Side-chain recognition between a minibinder and a DinB family protein

The target, a DinB family protein from Flavobacteriaceae: MKKTTIKGYFILLFALSFNFSQAQVKKENLLQAWDNMTKMVVGTAKAMPAEHYSFKPMQELRDFAEQMSHTSGANYLFASVVKLETPDPNPVTDTKVKKEVIKQMENSFVFIQSGIEKLSTEDLVEEIEFFGNKMSRLQGILIMTSHLQREHGKSIIYARLNGVTPAKSGGW

The starting minibinder, 70 residues long: MKRELGEKLAKELKRFLRNLGNGDLATVKIIYDKNGNVKEVIVDVKALDDFPFIDYAVDKIIEKYEKLAQ

Structure prediction before any mutation:
Amino acid sequence: MKKTTIKGYFILLFALSFNFSQAQVKKENLLQAWDNMTKMVVGTAKAMPAEHYSFKPMQELRDFAEQMSHTSGANYLFASVVKLETPDPNPVTDTKVKKEVIKQMENSFVFIQSGIEKLSTEDLVEEIEFFGNKMSRLQGILIMTSHLQREHGKSIIYARLNGVTPAKSGGW
Amino acid sequence: MKRELGEKLAKELKRFLRNLGNGDLATVKIIYDKNGNVKEVIVDVKALDDFPFIDYAVDKIIEKYEKLAQ
Repeated sequence: MKKTTIKGYFILLFALSFNFSQAQVKKENLLQAWDNMTKMVVGTAKAMPAEHYSFKPMQELRDFAEQMSHTSGANYLFASVVKLETPDPNPVTDTKVKKEVIKQMENSFVFIQSGIEKLSTEDLVEEIEFFGNKMSRLQGILIMTSHLQREHGKSIIYARLNGVTPAKSGGW
Repeated sequence: MKRELGEKLAKELKRFLRNLGNGDLATVKIIYDKNGNVKEVIVDVKALDDFPFIDYAVDKIIEKYEKLAQ
């Protein structure tokens, strides 16, 4: 009778396989992604001359000031939804003044980065409600990050249409 | 809901849309009945496809004011 020896090896191999299959999202990776995106988005806004802040690619689209302010306003909206600390009411205005547009963008990124910095691993897996859909806070933050990438993609097009070289992050 | 509350609803909807950079691309219209009650709320956003959560958020703002009118 040989039952015990075979079972011992199976349990050990399973435990080792389980440990190798685990991966964790580190909040430091989220913070680095947001720091890189902040540099690209804010840097592109700084590179755009003030006289181009009212530029519309077409009538149905936002002008540049509105597009950058949408990014800022959406940052606060998503931060509130995923229950990061954020101003209430949303402080974003419809200013067309370059310096004010950039300042409200910078402020929104400070709140996001500070909010992510405070999260524990347990906080990342906590359930939240994202516009009527239940998901983890991390999943909501990934949607928020995806939105920021999309808005940066638009800012590149605005810059290029005005003969402006968009800012680079130095990392991606 | 009465006109006074309907006007507050319109203000909050317009602020929400401005916070998202939609001020020039959106309209908010309140239609009143003969008694001065809100009959219809019309929110038209030309850039809506660009940010798909606007419909849900607008509905929640309207729902808040409907509860205040009870």

The target's site included a helical surface bearing His70, Gly73, Ala74, Leu77, Phe78 and His147, with Phe130 and Phe131 nearby. Around these lay the polar stretch from Glu60 to Glu66, the loop from Pro89 to Asp94, and the charged Arg150, Glu151 and Lys154. All structures, and all verdicts on whether binding rose, fell or held, were computed rather than measured. Substitutions always refer to the binder, and each trial was compared with the working design, the best found up to then.

1. Following R15W, G21N and D24N, predicted binding was greatly reduced. Binder Arg15 had grazed target Pro89, the Gly21 backbone had hydrogen-bonded to target Arg62, and Asp24 had lain against target Glu66. The variant could not be placed reliably. Glycine permits turns that other residues resist, but its loss could not be singled out, and the starting design was retained.

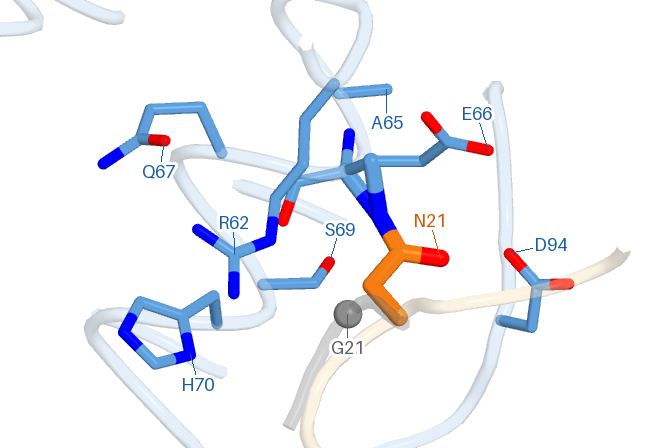
G21N near target Arg62, Glu66 and His70, with the old side chain gray, the new one orange and target residues blue. These views use one predicted model apiece and draw its polar contacts as dashes; the text counts only contacts that most of the models share.

2. Owing to L20Y, the modelled complex weakened severely. Leu20, in the binder's first helix, had rested on target Gly73, Ala74 and Leu77 while its backbone hydrogen-bonded to His70. No dependable binding mode emerged for tyrosine, whose rigid, hydroxyl-tipped ring probably fitted this nonpolar patch poorly.

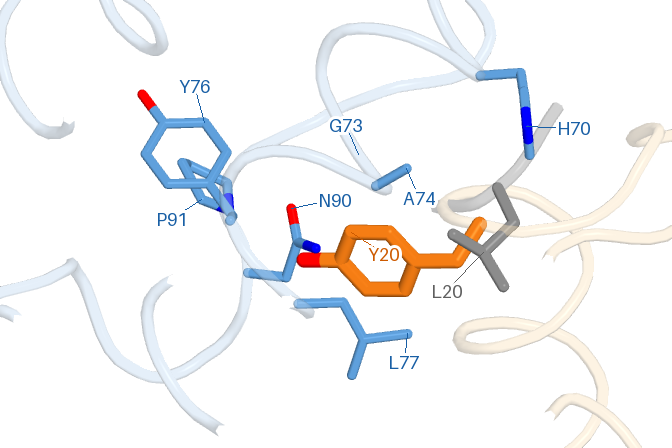
L20Y laid onto the earlier design's pose, with target His70, Gly73, Ala74 and Leu77.

3. With A10L, L20M and F53D, the binder was expected to bind less strongly. Binder Ala10 had made no lasting contact, whereas Phe53, in the second helix, had nestled against target Phe78, Phe130 and Phe131. A carboxylate would suit those rings badly, although the variant's placement was uncertain and the substitutions could not be separated.

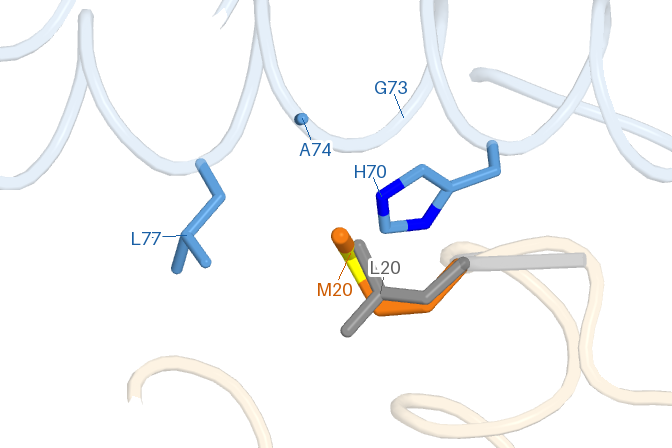
L20M beside target His70, Gly73, Ala74 and Leu77.

4. Following L20M alone, predicted binding was enhanced. Met20 kept the contacts of leucine and added a backbone hydrogen bond to target Arg62. Binder Arg15 also settled against target Pro89, while binder Asn19 and Tyr56 gained hydrogen bonds to the backbone of target Asn90 and Gly132, respectively. The flexible, unbranched methionine may have let the helix seat better. This became the working design, and it suggested that the previous loss had involved A10L, F53D or both.

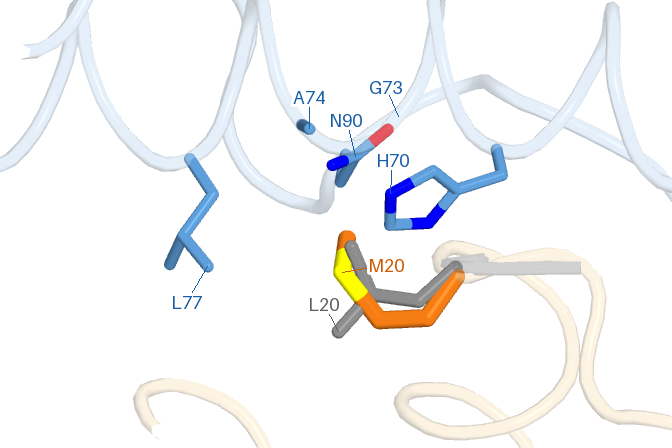
L20M with target His70, Gly73, Ala74, Leu77 and Asn90.

5. Owing to F51L, the computed complex weakened. Phe51, on a binder loop, had lain against target His70, Phe78 and His147, but leucine held no persistent contact. The smaller side chain apparently could not replace a broad ring among these aromatic partners. New bonds from binder Asp50 to target Arg62 and His70 did not compensate.

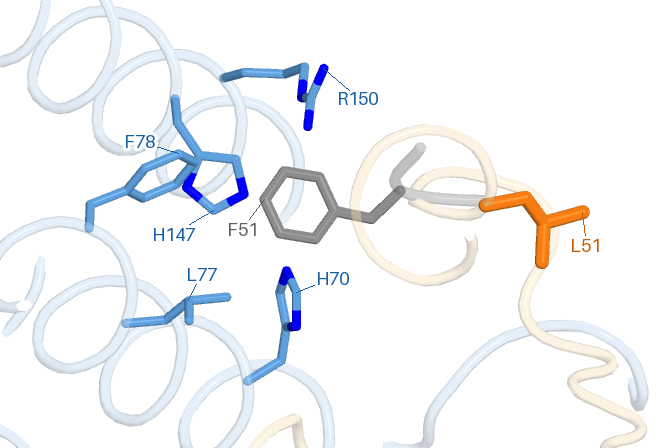
F51L among target His70, Leu77, Phe78 and His147.

6. Carrying K46M, the binder was predicted to bind less strongly. Lys46, in the same loop, had only brushed target Glu60. Methionine made fuller contact there, but binder Leu48 lost its packing and backbone hydrogen bond with Glu60, and binder Phe51 left target His70. Removing a positive charge near the glutamate may have unsettled the loop.

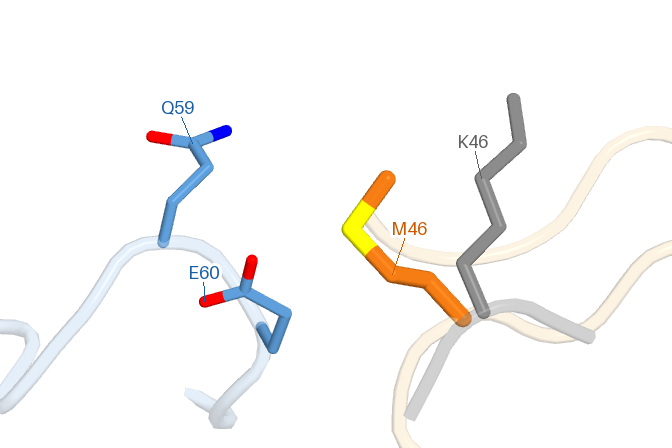
K46M next to target Gln59 and Glu60.

7. Following M20F, K29I and F53Y, modelled binding fell sharply. Binder Lys29, on a strand, had been clear of the target, while the other positions met its nonpolar surfaces. No credible arrangement was found for the variant. A ring at position 20 recalled the second trial, but the cause was not isolated.

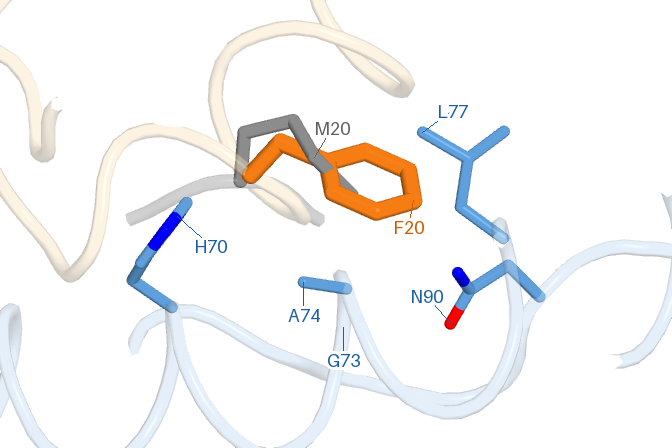
M20F superimposed on the earlier design's pose, with target His70, Gly73, Ala74 and Leu77.

8. Owing to N19H, the predicted complex weakened. Asn19, in the binder's first helix, had hydrogen-bonded to the backbone of target Asn90 and Val92. Histidine still touched Asn90 but made neither bond, and binder Arg15 lost its packing against target Pro89. The imidazole was perhaps too bulky to sit close to this loop.

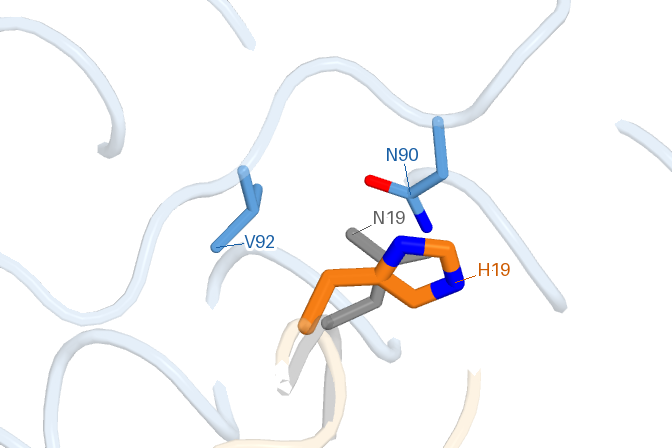
N19H facing target Asn90 and Val92.

9. With N19S, the binder was expected to bind more strongly, and this became the working design. Serine also gave up the hydrogen bonds of asparagine, yet it fitted against both Asn90 and Val92 of the target. Read alongside histidine, this suggested that small size and close approach mattered more here than those bonds.

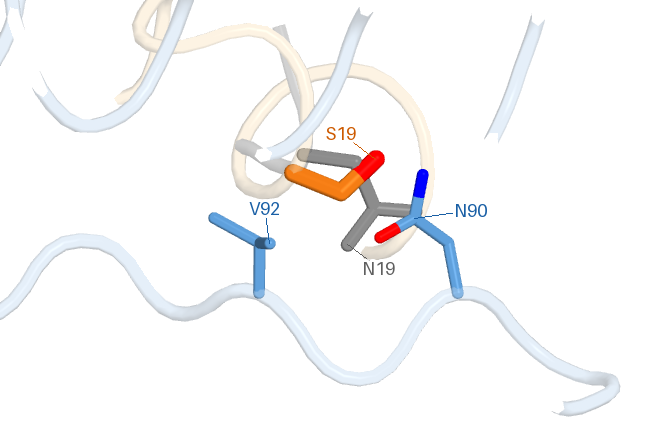
N19S facing target Asn90 and Val92.

10. Following F53Y, predicted binding was essentially unaltered. Tyrosine met target Phe78, Phe130 and Phe131 as phenylalanine had, although binder Met20 lost contact with target Ala74. The ring seemed to be what counted, with the hydroxyl merely tolerated. The working design kept Phe53.

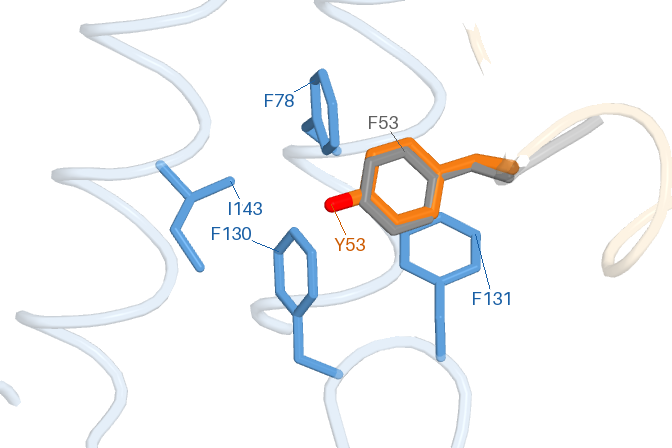
F53Y with target Phe78, Phe130, Phe131 and Ile143.

11. Owing to M20F, L48F and F51L, the modelled complex weakened greatly. Binder Phe20 still covered target Gly73, Ala74 and Leu77 but lacked the backbone bond to Arg62. Binder Phe48 touched target Glu60 without leucine's backbone bond or its contact with target Met58, and Leu51 again disengaged. Binder Asp50 gained bonds to target His70, His147 and Arg150, to no net benefit. Only F51L had been shown to be unfavorable alone.

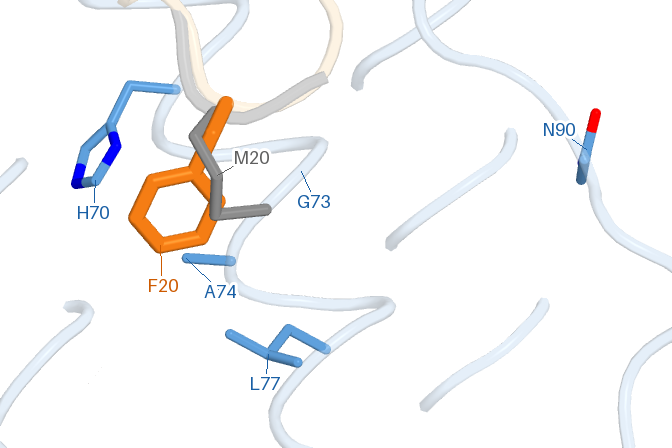
M20F against target His70, Gly73, Ala74 and Leu77.

12. Bearing P52F, the binder was predicted to bind about as strongly. Pro52, at the start of its second helix, had made no sustained contact, and phenylalanine only skimmed target Phe131. Binder Asp50 gained hydrogen bonds to target His70 and His147, while binder Leu48 left target Glu60 and binder Phe51 left His70. These shifts may have cancelled, and proline was retained.

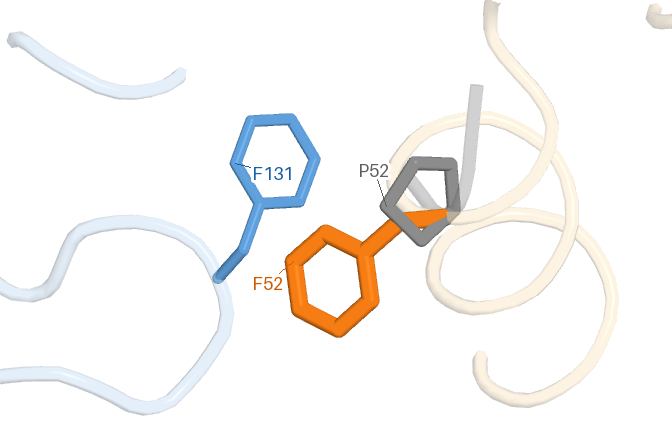
P52F near target Phe131.

13. Following D24S, G36D and A47L, computed binding was enhanced. Binder Asp24 had formed a salt bridge with target Lys96 but lay close to the like charges of Asp63 and Glu66. Serine gave up the bridge, removed the repulsion and hydrogen-bonded to Glu66 through both side chain and backbone. Binder Ala47 had scarcely reached target Glu60, whereas leucine lay against Leu61 and Arg62. Position 36 stayed away from the target. Charge relief and added packing were both plausible causes, and all three substitutions entered the working design.

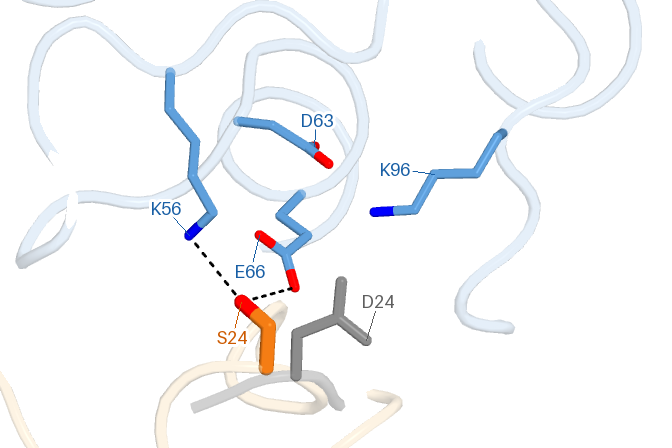
D24S with target Lys56, Asp63, Glu66 and Lys96.

14. Owing to R15E, F53L and I54E, the predicted complex weakened severely. Binder Arg15 had touched target Pro89 and hydrogen-bonded to the Asn90 backbone, and glutamate did neither. Binder Leu53 exchanged target Phe130 for Leu77, while binder Phe51 lost target His70 and Phe78. Binder Glu54 formed a salt bridge with target Arg62, which isoleucine had only grazed, and a hydrogen bond to His70. These polar gains apparently could not offset the combined losses.

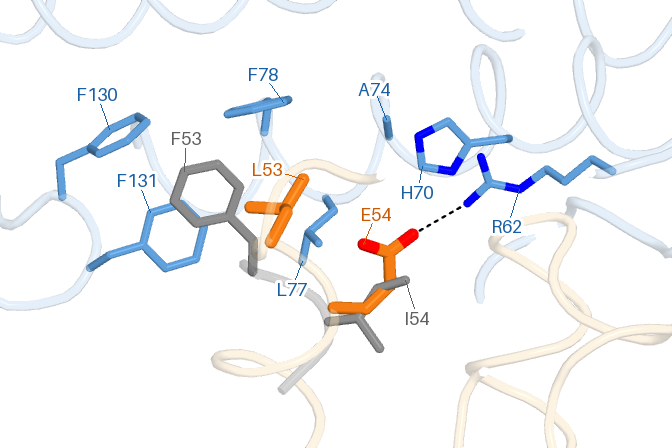
F53L and I54E with target Arg62, His70, Leu77, Phe78, Phe130 and Phe131.

15. With F16Q, M20A and D50E, the binder was expected to bind far less strongly. Binder Phe16 had lightly touched target Leu77, and binder Asp50 had paired with target Lys154 near Glu151. The variant's position was left unresolved. Stripping nonpolar bulk from positions 16 and 20 could have uncovered Leu77, though the longer acid might also have contributed.

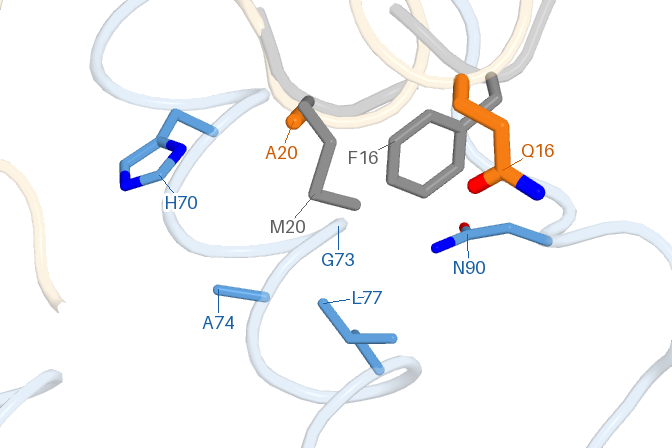
M20A and F16Q near target His70, Gly73, Ala74 and Leu77.

16. Following F53I, modelled binding was reduced. Isoleucine reached target Leu77, Phe78 and Phe131 but, like leucine earlier, missed Phe130. The backbone bond from binder Met20 to target Arg62, absent in the working design, returned without rescuing the variant. Since tyrosine had been tolerated, spanning these phenylalanines appeared to require a flat ring.

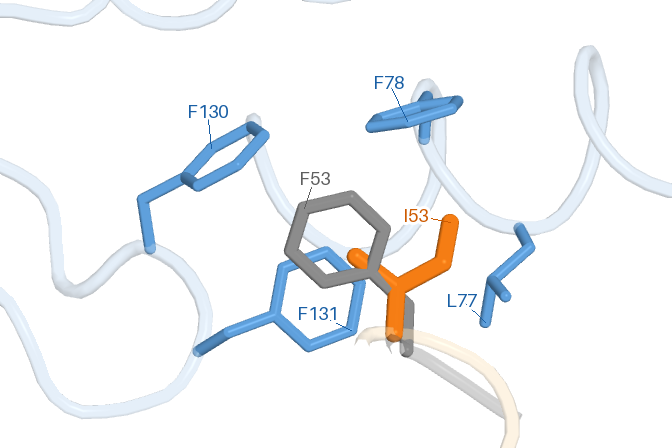
F53I among target Leu77, Phe78, Phe130 and Phe131.

17. Owing to N22V, the computed complex weakened greatly. Asn22, in the loop after the binder's first helix, had hydrogen-bonded to target Arg62. Valine, with no side-chain acceptor, hardly met the arginine, and binder Leu25 also lost contact with it. The amide probably held Arg62 in place for its neighbors, although branched valine may also have strained the loop.

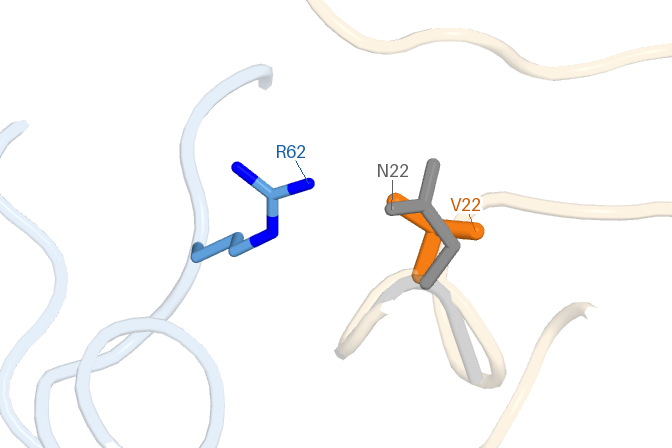
N22V beside target Arg62.

The best design was that of trial 13, carrying N19S, L20M, D24S, G36D and A47L. Its predicted binding was far better than at the start, and its interface was modelled with confidence.

Final sequence: MKRELGEKLAKELKRFLRSMGNGSLATVKIIYDKNDNVKEVIVDVKLLDDFPFIDYAVDKIIEKYEKLAQ

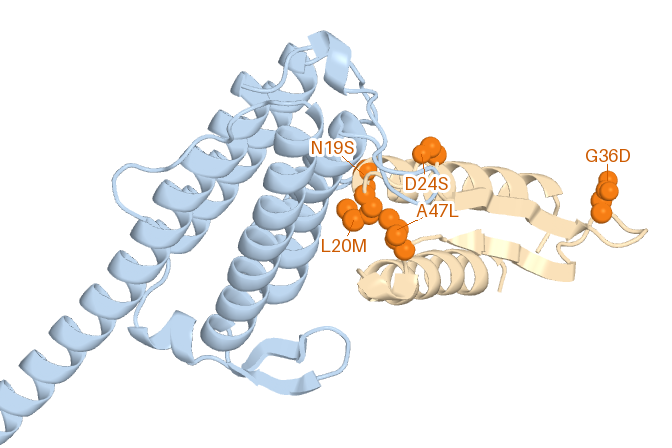
The final complex, with the target pale blue, the binder pale orange and side chains that differ from the start as orange spheres.

The predictions favored three nonpolar anchors on the binder: flexible methionine at position 20 over target Gly73, Ala74 and Leu77; phenylalanine at 51 against target His70, Phe78 and His147; and phenylalanine or tyrosine at 53 among target Phe78, Phe130 and Phe131. Around them, they favored small serine at 19, asparagine at 22 to engage target Arg62, and lysine over methionine at 46. Neutral Ser24 beside target Glu66 and Leu47 against target Leu61 and Arg62 were supported only jointly, with Asp36. Binder Arg15, Gly21 and Asp50 made polar contacts but were never varied alone. The predictions argued against rings at 19 or 20, branched aliphatic replacements at 22, 51 or 53, and trading aromatic packing for extra polar bonds.